# Fitting a Nanobody to a Helical Face of a SufE Protein

A tyrosine sits among acidic and aliphatic side chains on a helical face of the target, a SufE family protein from Chloroflexota. Its ring offers a packing surface and its hydroxyl a hydrogen-bonding partner, reflecting the mixed chemistry of the site. All structures and outcomes here are computed rather than measured, with each mutation judged by how its modelled complex scores.

Target sequence: MERLMTPKDYLETIAEDLADLTREEKLLTLRDYGEQLPPMDDTLKTEENMVPGCASATYIVCHHNPDGTLHFIGDSQSFISKGYIYVLTQAFNGCTPQELANSQDYVQAFAEKTGVRLSMIASRANVFERIYHFMQMKALAQ

Starting nanobody: QVQLQESGGGLVQAGGSLRLSCAASGNILLIQRMGWYRQAPGKEREFVAAIGYFGRTKYADSVKGRFTISRDNAKNTVYLQMNSLKPEDTAVYYCASGANRYWGQGTQVTVSS

Here is the predicted structure of the unmutated complex.
């Protein structure tokens, strides 16, 4: 399956776009991104598909395409998390399981460079990276 | 996918002006920063100007004060107003987005002395 960009290239592109934005501009951008997510069928919003540790209900479903590449569907009650899901699914839809597994450094660099860590209390894990980690888990369970 | 199409190039005398346009289509909300680059024959492509989604601009030193980049988000279009053109501005001008991942096919600008 052809993608417009590799996961690395996509994440670096979006990080560059966000780097000079104020916190409020980043939040508006994430909201706009999240509004582009396709609606998720409510039958897929199950406990098995729920990302653990997120304050707002957040869901990820993984499908394997016939050619062995991955396709993710996601939703959240948080506009910030919807924006994160948009970025991550745009980066990884159409990638191989190997590309997904090998992208942790790119995902961490994105989160650090963009400062998308919003007000997190008491050393909770970065929500962006938590969603990515769950995507890795869902890809393996298939 | 994103498609970028430049227009507005042409032949102009030194001191003249041109306005380039770059229309974007496809999944454009994935593209927050857009820019202009140029390439003269036998030379490497060089940065000209960039504009972010919220209007922040950057310019190469060689064009500051003469060129103005702007965008119309409702039309998914970026513009480059080029004033006080010089023969050294002669080049193919490319619109680019996505950290230079998406490129248009280019539009020729020729400035005669």
């Amino acid at each position: 399956m052809e993608r417009l960009m590799t996961p690395k290239d996509y994440l670096e592109t979006i990080a560059e776009d966000l780097a000079d934005l104020t916190r409020e501009e980043k939040l508006l951008t994430l909201r706009d991104y999240g509004e582009q997510l396709p609606p998720m069928d409510d039958t897929l919003k199950t406990e098995e598909n729920m990302v653990p540790g997120c304050a707002s209900a957040t869901y990820i479903v993984c499908h394997h395409n016939p050619d062995g590449t991955l396709h993710f569907i996601g939703d959240s009650q948080s506009f910030i998390s919807k924006g994160y899901i948009y970025v991550l699914t745009q980066a990884f839809n159409g990638c191989t399981p190997q590309e997904l597994a090998n992208s942790q450094d790119y995902v961490q660099a994105f989160a650090e460079k963009t400062g998308v860590r919003l007000s997190m209390i008491a050393s909770r894990a970065n929500v962006f990276e938590r969603i990515y980690h769950f995507m890795q888990m869902k890809a393996l369970a298939q | 996918q994103v498609q970028l199409q430049e227009s507005g190039g042409g032949l102009v005398q030194a001191g003249g002006s041109l306005r380039l346009s770059c229309a974007a289509s496809g999944n454009i909300l994935l593209i927050q920063r857009m820019g202009w680059y140029r390439q003269a024959p036998g030379k490497e492509r060089e940065f000209v100007a960039a504009i972010g989604y919220f209007g922040r601009t950057k310019y190469a030193d060689s064009v500051k004060g003469r060129f103005t980049i702007s965008r119309d988000n409702a039309k998914n279009t970026v513009y480059l107003q080029m004033n006080s053109l010089k023969p050294e501005d002669t080049a193919v001008y490319y619109c680019a987005s996505g950290a230079n991942r998406y490129w248009g096919q280019g539009t020729q600008v020729t400035v005669s002395s």

Residues are numbered sequentially along each chain, without an antibody numbering scheme. In the starting model that tyrosine, target Tyr33, lies against Gln32 in the binder's CDR1 loop. CDR2 reaches target Leu21 and Glu25, while CDR3 lies near the target's N terminus. Each candidate is made from the current lead and compared with it, beginning with the starting nanobody.

## The CDR3 and CDR2 margins

Mutating binder Gly98 to Arg is expected to leave affinity about the same. The CDR3 glycine only grazes target Met5 and Thr13, whereas arginine forms salt bridges with Glu16 and Asp17 and rests against the latter. The cost of desolvating and ordering a long charged side chain may cancel the attraction. Gly98 stays.

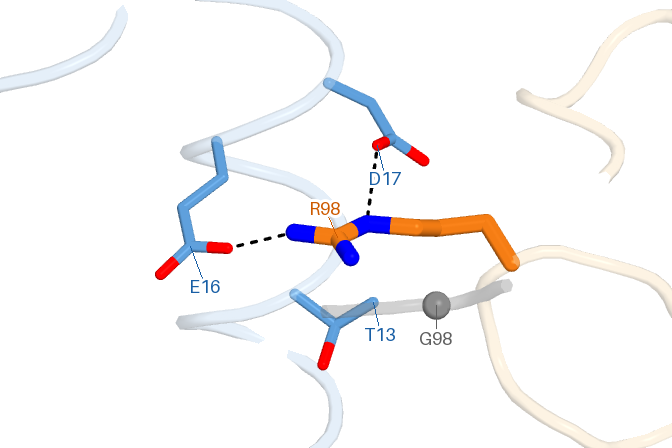
Gly98 to Arg near target Thr13, Glu16 and Asp17, with the old side chain gray, the new one orange and target residues blue. Throughout, dashed lines are the polar contacts of just the one model drawn; the description keeps to bonds found in a majority of the models.

Tyr53 to Trp, in the binder's CDR2, is superior by the score and becomes the current lead. Either ring merely brushes target Asp32, so local contacts do not explain the gain. The new contacts appear in CDR1, where binder Asn27 hydrogen bonds to target Tyr10 and binder Leu29 meets Tyr10 and Ile14. The larger ring may subtly alter how the nanobody sits.

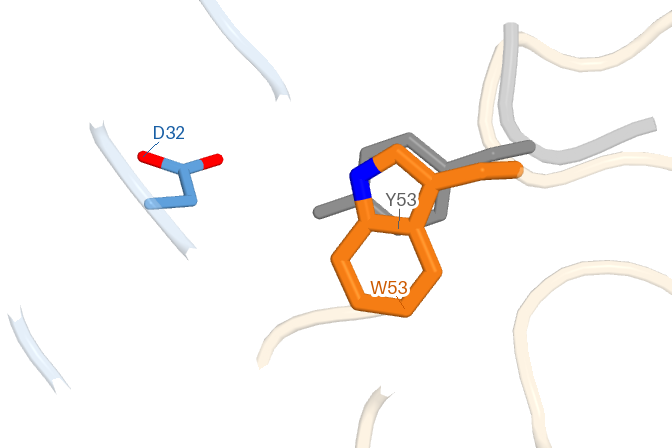
Tyr53 to Trp beside target Asp32.

Changing binder Tyr102 to Ile is expected neither to help nor to hurt. This CDR3 position trades packing against target Leu4 for a faint touch on Met5. Elsewhere, binder Leu30 reaches target Thr13, binder Arg56 hydrogen bonds to the Asp20 backbone, and binder Arg101 pairs with Glu12, but Asn27 and Leu29 lose their hold on target Tyr10. These changes appear to balance, and tyrosine is kept.

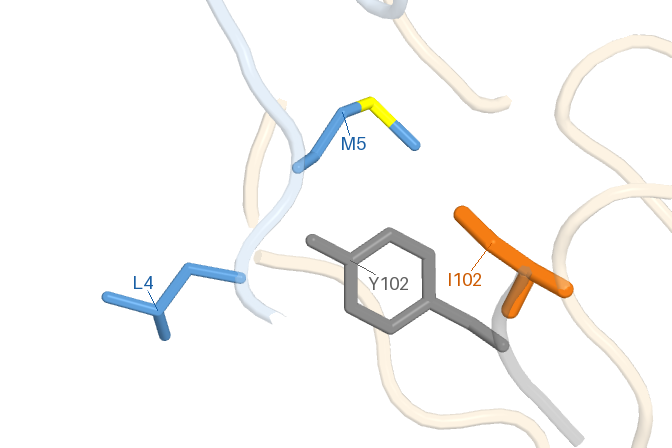
Tyr102 to Ile with target Leu4 and Met5.

## CDR1 and CDR2 against the helices

The candidate carrying Ile28 to Phe in CDR1 scores about level with the current lead and is set aside. Isoleucine lies against target Gln36 and Tyr86. Phenylalanine keeps Gln36 and adds Asp32 and Tyr33 but gives up Tyr86, apparently an even exchange.

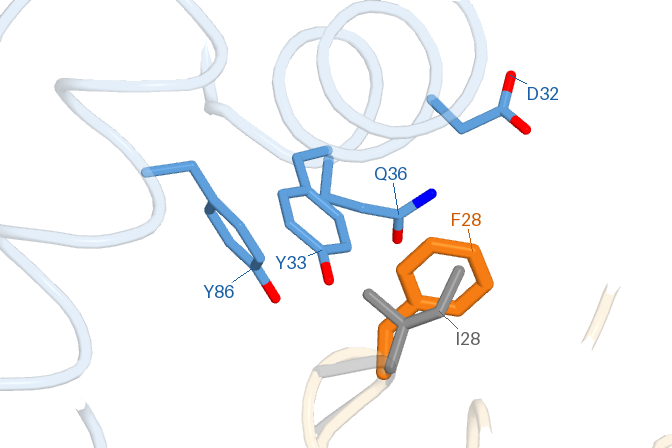
Ile28 to Phe among target Asp32, Tyr33, Gln36 and Tyr86.

In CDR2, binder Phe54 to Arg is expected to reduce affinity greatly and is rejected. Phenylalanine covers target Leu21 and Glu25, while the mutant cannot be placed reliably. Although a nearby glutamate might seem to invite a positive charge, this patch probably needs nonpolar cover.

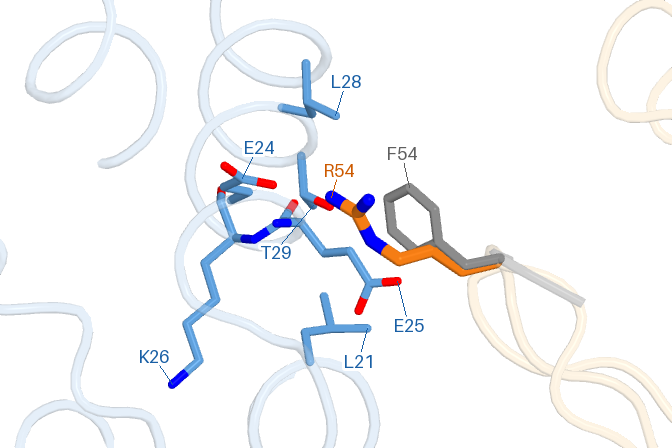
Phe54 to Arg, laid onto the earlier design's pose, with target Leu21, Glu25, Leu28 and their neighbours.

Binder Gln32 to Ile is far inferior by the score and is dropped. Glutamine rests on target Asp17, but isoleucine yields no dependable pose from which to read contacts. One possibility is that branching close to the backbone fits poorly at this point in CDR1.

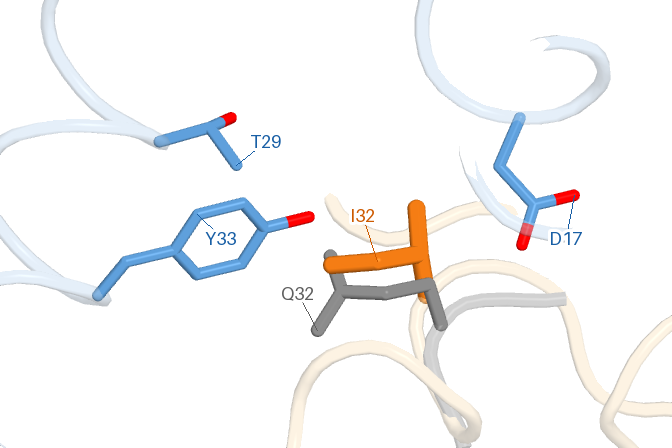
Gln32 to Ile near target Asp17, Thr29 and Tyr33.

## The target's N terminus and first helix

With binder Tyr102 to Met, predicted affinity hardly changes, so tyrosine again remains. Like isoleucine, methionine loses target Leu4 and only skims Met5. Binder Leu30 gains contact with target Thr13, while binder Arg101 trades packing on Asp9 for a salt bridge to Glu12 and a hydrogen bond to Thr13. This edge seems to accept several comparable arrangements.

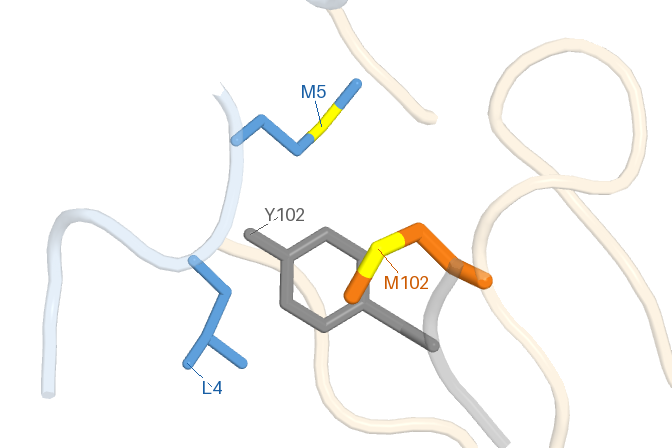
Tyr102 to Met with target Leu4 and Met5.

Shortening binder Leu30 to Val is expected to hurt. Leucine nestles against target Met5 and Tyr10, whereas valine meets Asp32 in a shifted pose. Binder Arg33, Lys58 and Ala99 gain contacts with target Asp17, Glu16 and Tyr10, respectively. However, binder Asn27 loses its hydrogen bonds to Tyr10 and Gln90, and binder Ile28 leaves Gln36. Leucine probably holds CDR1 in register, and it is retained.

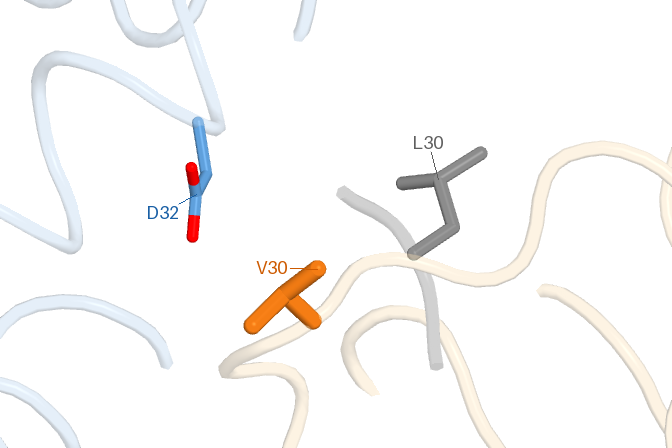
Leu30 to Val beside target Asp32, with the old binder laid onto the new pose.

Shortening binder Leu29 to Ala is expected to enhance affinity, and this candidate becomes the current lead. Leucine touches target Tyr10, Ile14, Tyr33, Tyr86, Val87 and Gln90, of which alanine keeps only Ile14 and Tyr33. In return, binder Asn27 settles against Tyr86 and Gln90, and the backbone of binder Ile28 hydrogen bonds to Tyr86. Despite its many contacts, leucine may have been propping the loop away from the surface.

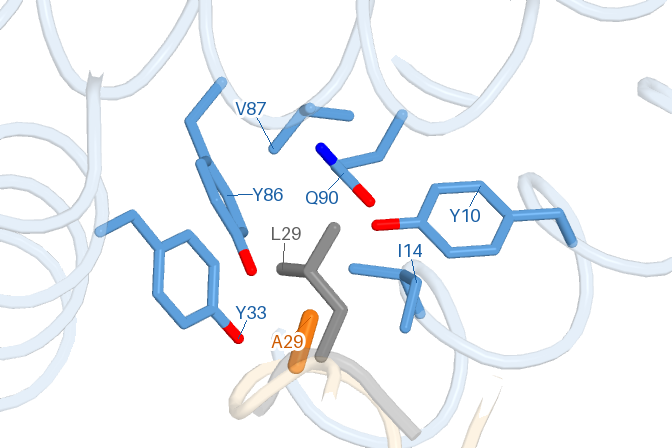
Leu29 to Ala among target Tyr10, Ile14, Tyr33, Tyr86, Val87 and Gln90.

## The CDR2 flank and the tyrosine cluster

On this new background, binder Phe54 to Arg is again far inferior by the score and is discarded. The ring now lies across target Leu28 as well as Leu21 and Glu25, and arginine once more leaves the pose uncertain. The repetition strengthens the inference that this patch prefers a hydrophobic partner.

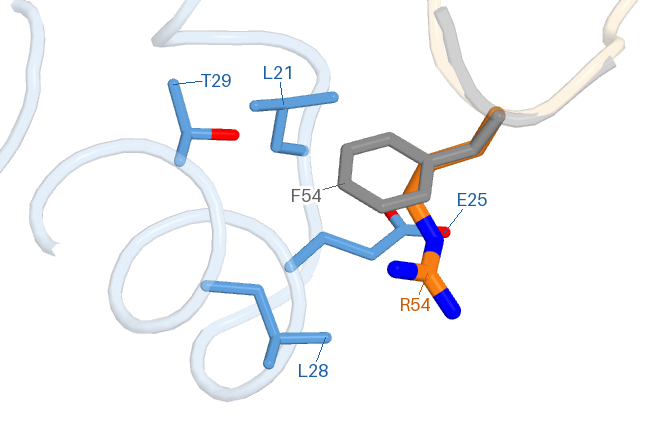
Phe54 to Arg, laid onto the earlier design's pose, with target Leu21, Glu25, Leu28 and Thr29.

Mutating binder Asn27 to Trp is expected to hurt severely. Asparagine fits against target Tyr10, Tyr86 and Gln90 and hydrogen bonds to each, while tryptophan scarcely reaches Tyr86. A compact amide can both donate and accept hydrogen bonds, a role the bulky indole seems unable to fill. Asn27 stays.

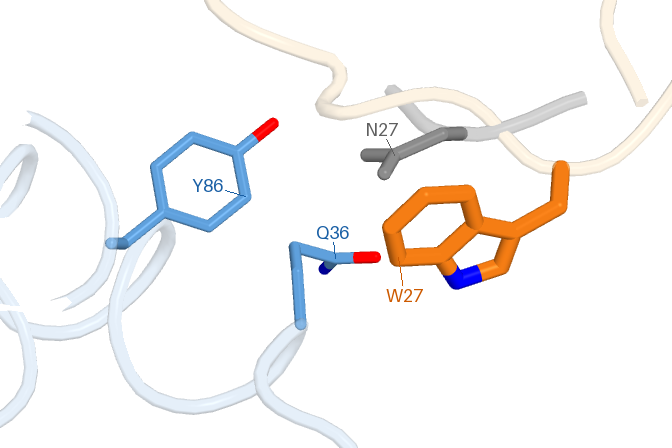
Asn27 to Trp near target Gln36 and Tyr86, with the old binder laid onto the new pose.

The charge reversal Lys58 to Glu, in the binder's CDR2, makes little difference to the score and is not adopted. Lysine pairs with target Asp20 in the starting model, but by this stage neither it nor glutamate has a consistent partner, which probably explains the tolerance.

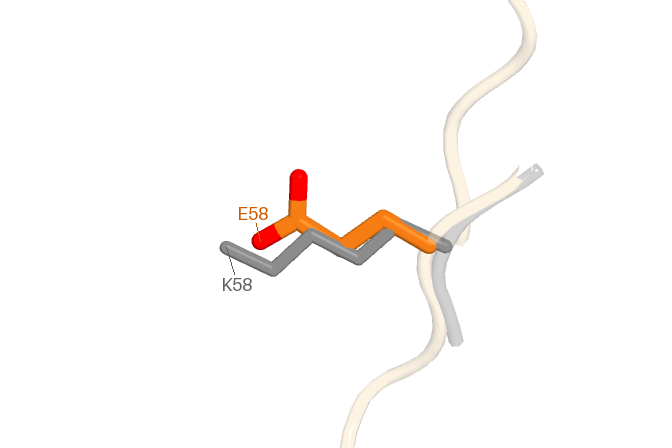
Lys58 to Glu, with no target residue close enough to be drawn.

Enlarging binder Ala29 to Phe is expected to reduce affinity sharply, so alanine is kept. Where alanine contacts target Ile14 and Tyr33, the ring spreads over Asp32, Tyr33, Gln36 and Tyr86. Binder Arg101 gains a salt bridge to target Glu12, but binder Asn27 loses its hydrogen bonds to Tyr10 and Tyr86 and its packing against the latter. Bulk at position 29 again appears to obstruct the nearby polar network.

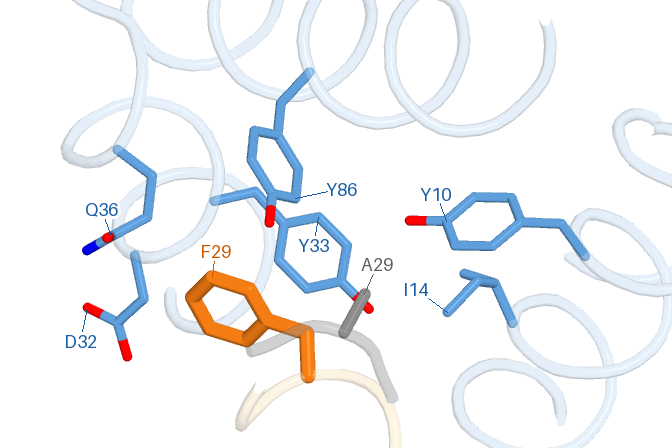
Ala29 to Phe among target Tyr10, Ile14, Asp32, Tyr33, Gln36 and Tyr86.

Binder Trp53 to Asn is inferior by the score and is not carried forward. The light touch on target Asp32 disappears, and binder Asn27 no longer packs against target Tyr86. Together with the tyrosine comparison, this suggests that a large ring here indirectly supports the seating of CDR1.

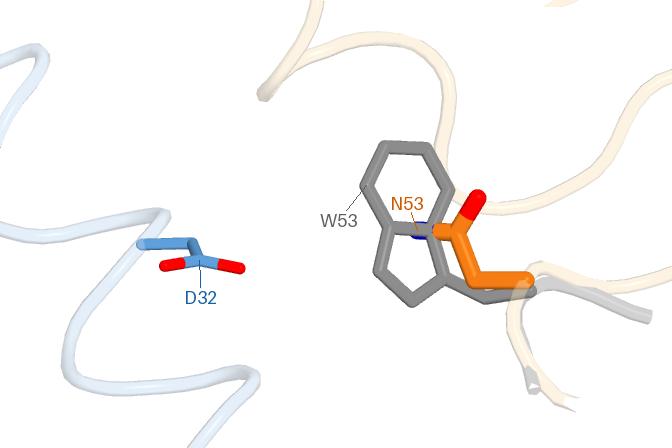
Trp53 to Asn beside target Asp32.

Changing binder Asn27 to Ile is expected to reduce affinity. Isoleucine still leans on target Gln90, but its side chain cannot form the hydrogen bonds to Tyr10, Tyr86 and Gln90. Binder Gln32 also loses contact with target Tyr33. Similar size is apparently insufficient without polarity, and asparagine remains.

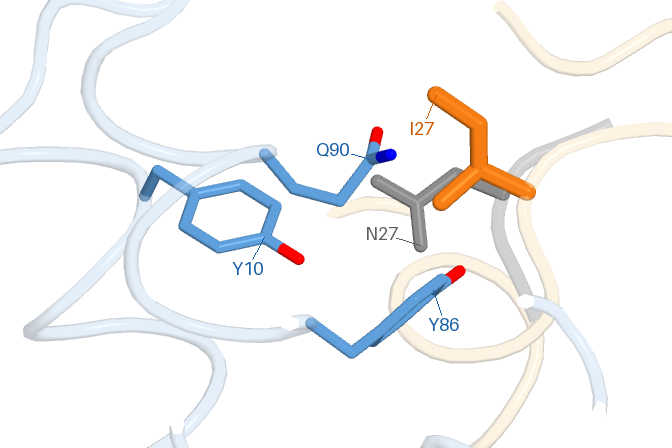
Asn27 to Ile with target Tyr10, Tyr86 and Gln90.

## The surface around target Ile14 and Leu18

Binder Gln32 to Phe is expected to help and gives the new current lead. Glutamine contacts target Asp17 and Tyr33, whereas phenylalanine keeps Asp17 and extends to Leu18, Leu21 and Thr29. Binder Trp53 also gains a hydrogen bond to target Asp32. Covering the leucines plausibly contributes, although the earlier isoleucine result suggests that shape matters alongside hydrophobicity.

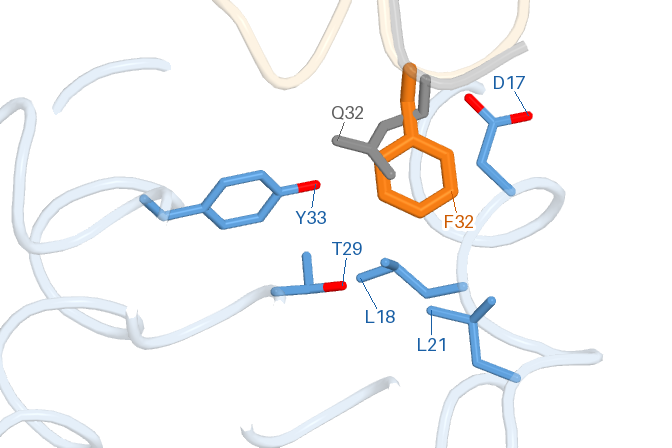
Gln32 to Phe among target Asp17, Leu18, Leu21, Thr29 and Tyr33.

The candidate with Ala29 to Ser is about equal by the score, and alanine stays. Serine preserves the contacts with target Ile14 and Tyr33 and adds a hydrogen bond to Tyr10, while binder Gln1 reaches target Glu2. Serine seems small enough to fit, but its new bond may only repay the cost of removing water from the hydroxyl.

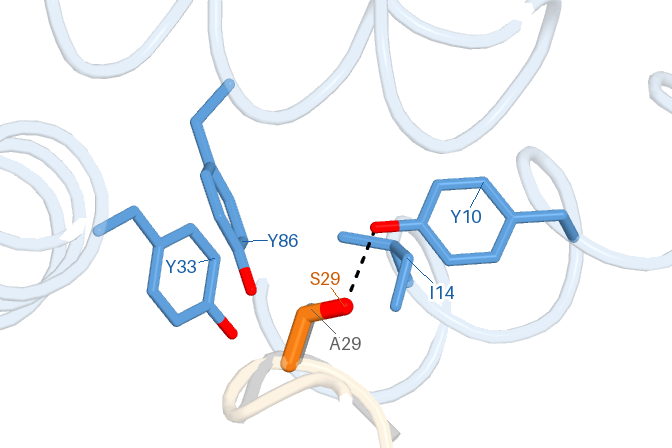
Ala29 to Ser with target Tyr10, Ile14, Tyr33 and Tyr86.

Mutating binder Phe32 to Leu is expected to hurt, so phenylalanine is retained. Leucine holds target Asp17 and Leu18 and picks up Tyr33, but loses Leu21 and Thr29. The longer, flat ring probably spans this patch better than either aliphatic side chain tried.

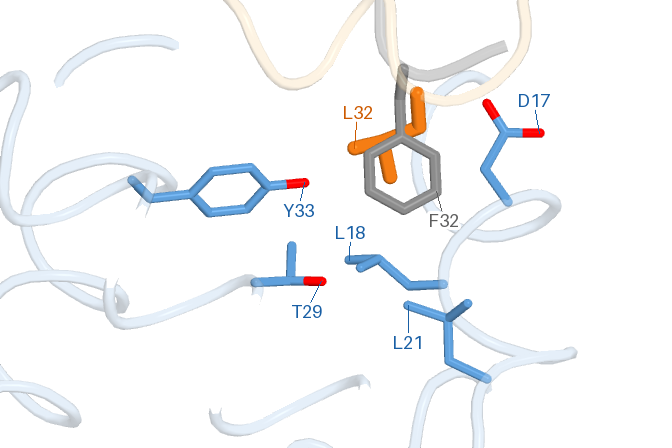
Phe32 to Leu among target Asp17, Leu18, Leu21, Thr29 and Tyr33.

## The whole interface

The best design carries Tyr53 to Trp, Leu29 to Ala and Gln32 to Phe. It is far superior to the starting nanobody by the score, though its interface is predicted with only moderate confidence.

Final sequence: QVQLQESGGGLVQAGGSLRLSCAASGNIALIFRMGWYRQAPGKEREFVAAIGWFGRTKYADSVKGRFTISRDNAKNTVYLQMNSLKPEDTAVYYCASGANRYWGQGTQVTVSS

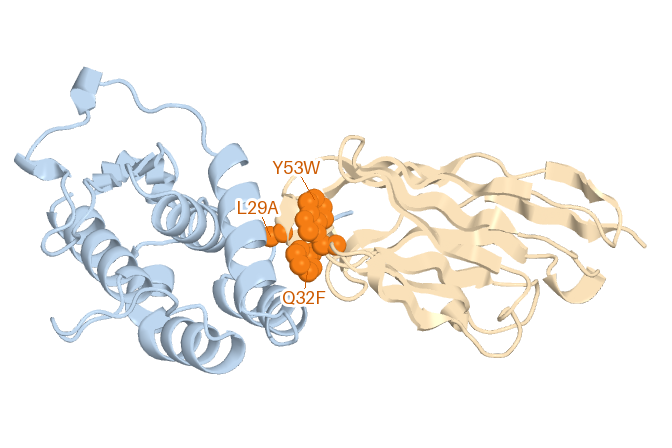
The final complex, with the target pale blue, the binder pale orange and side chains that differ from the start as orange spheres.

The predictions favor an interface carried largely by CDR1. Binder position 27 suits asparagine, whose amide links target Tyr10, Tyr86 and Gln90. Position 29 suits a small residue, alanine or serine, and position 30 prefers the reach of leucine to valine. Aromatic rings are favored at binder positions 32 and 54, over the target's Leu18, Leu21 and Leu28, with tryptophan at 53 beside target Asp32.

Around this core, binder Arg33, Arg56 and Arg101 form modelled salt bridges with target Asp17, Glu25 and Asp9, respectively, although no mutation tests their worth. The substitutions tried at binder positions 28, 58, 98 and 102 make little difference. The predictions argue against bulk at 29, hydrophobic replacements at 27, branched aliphatic residues at 32, asparagine at 53 and arginine at 54.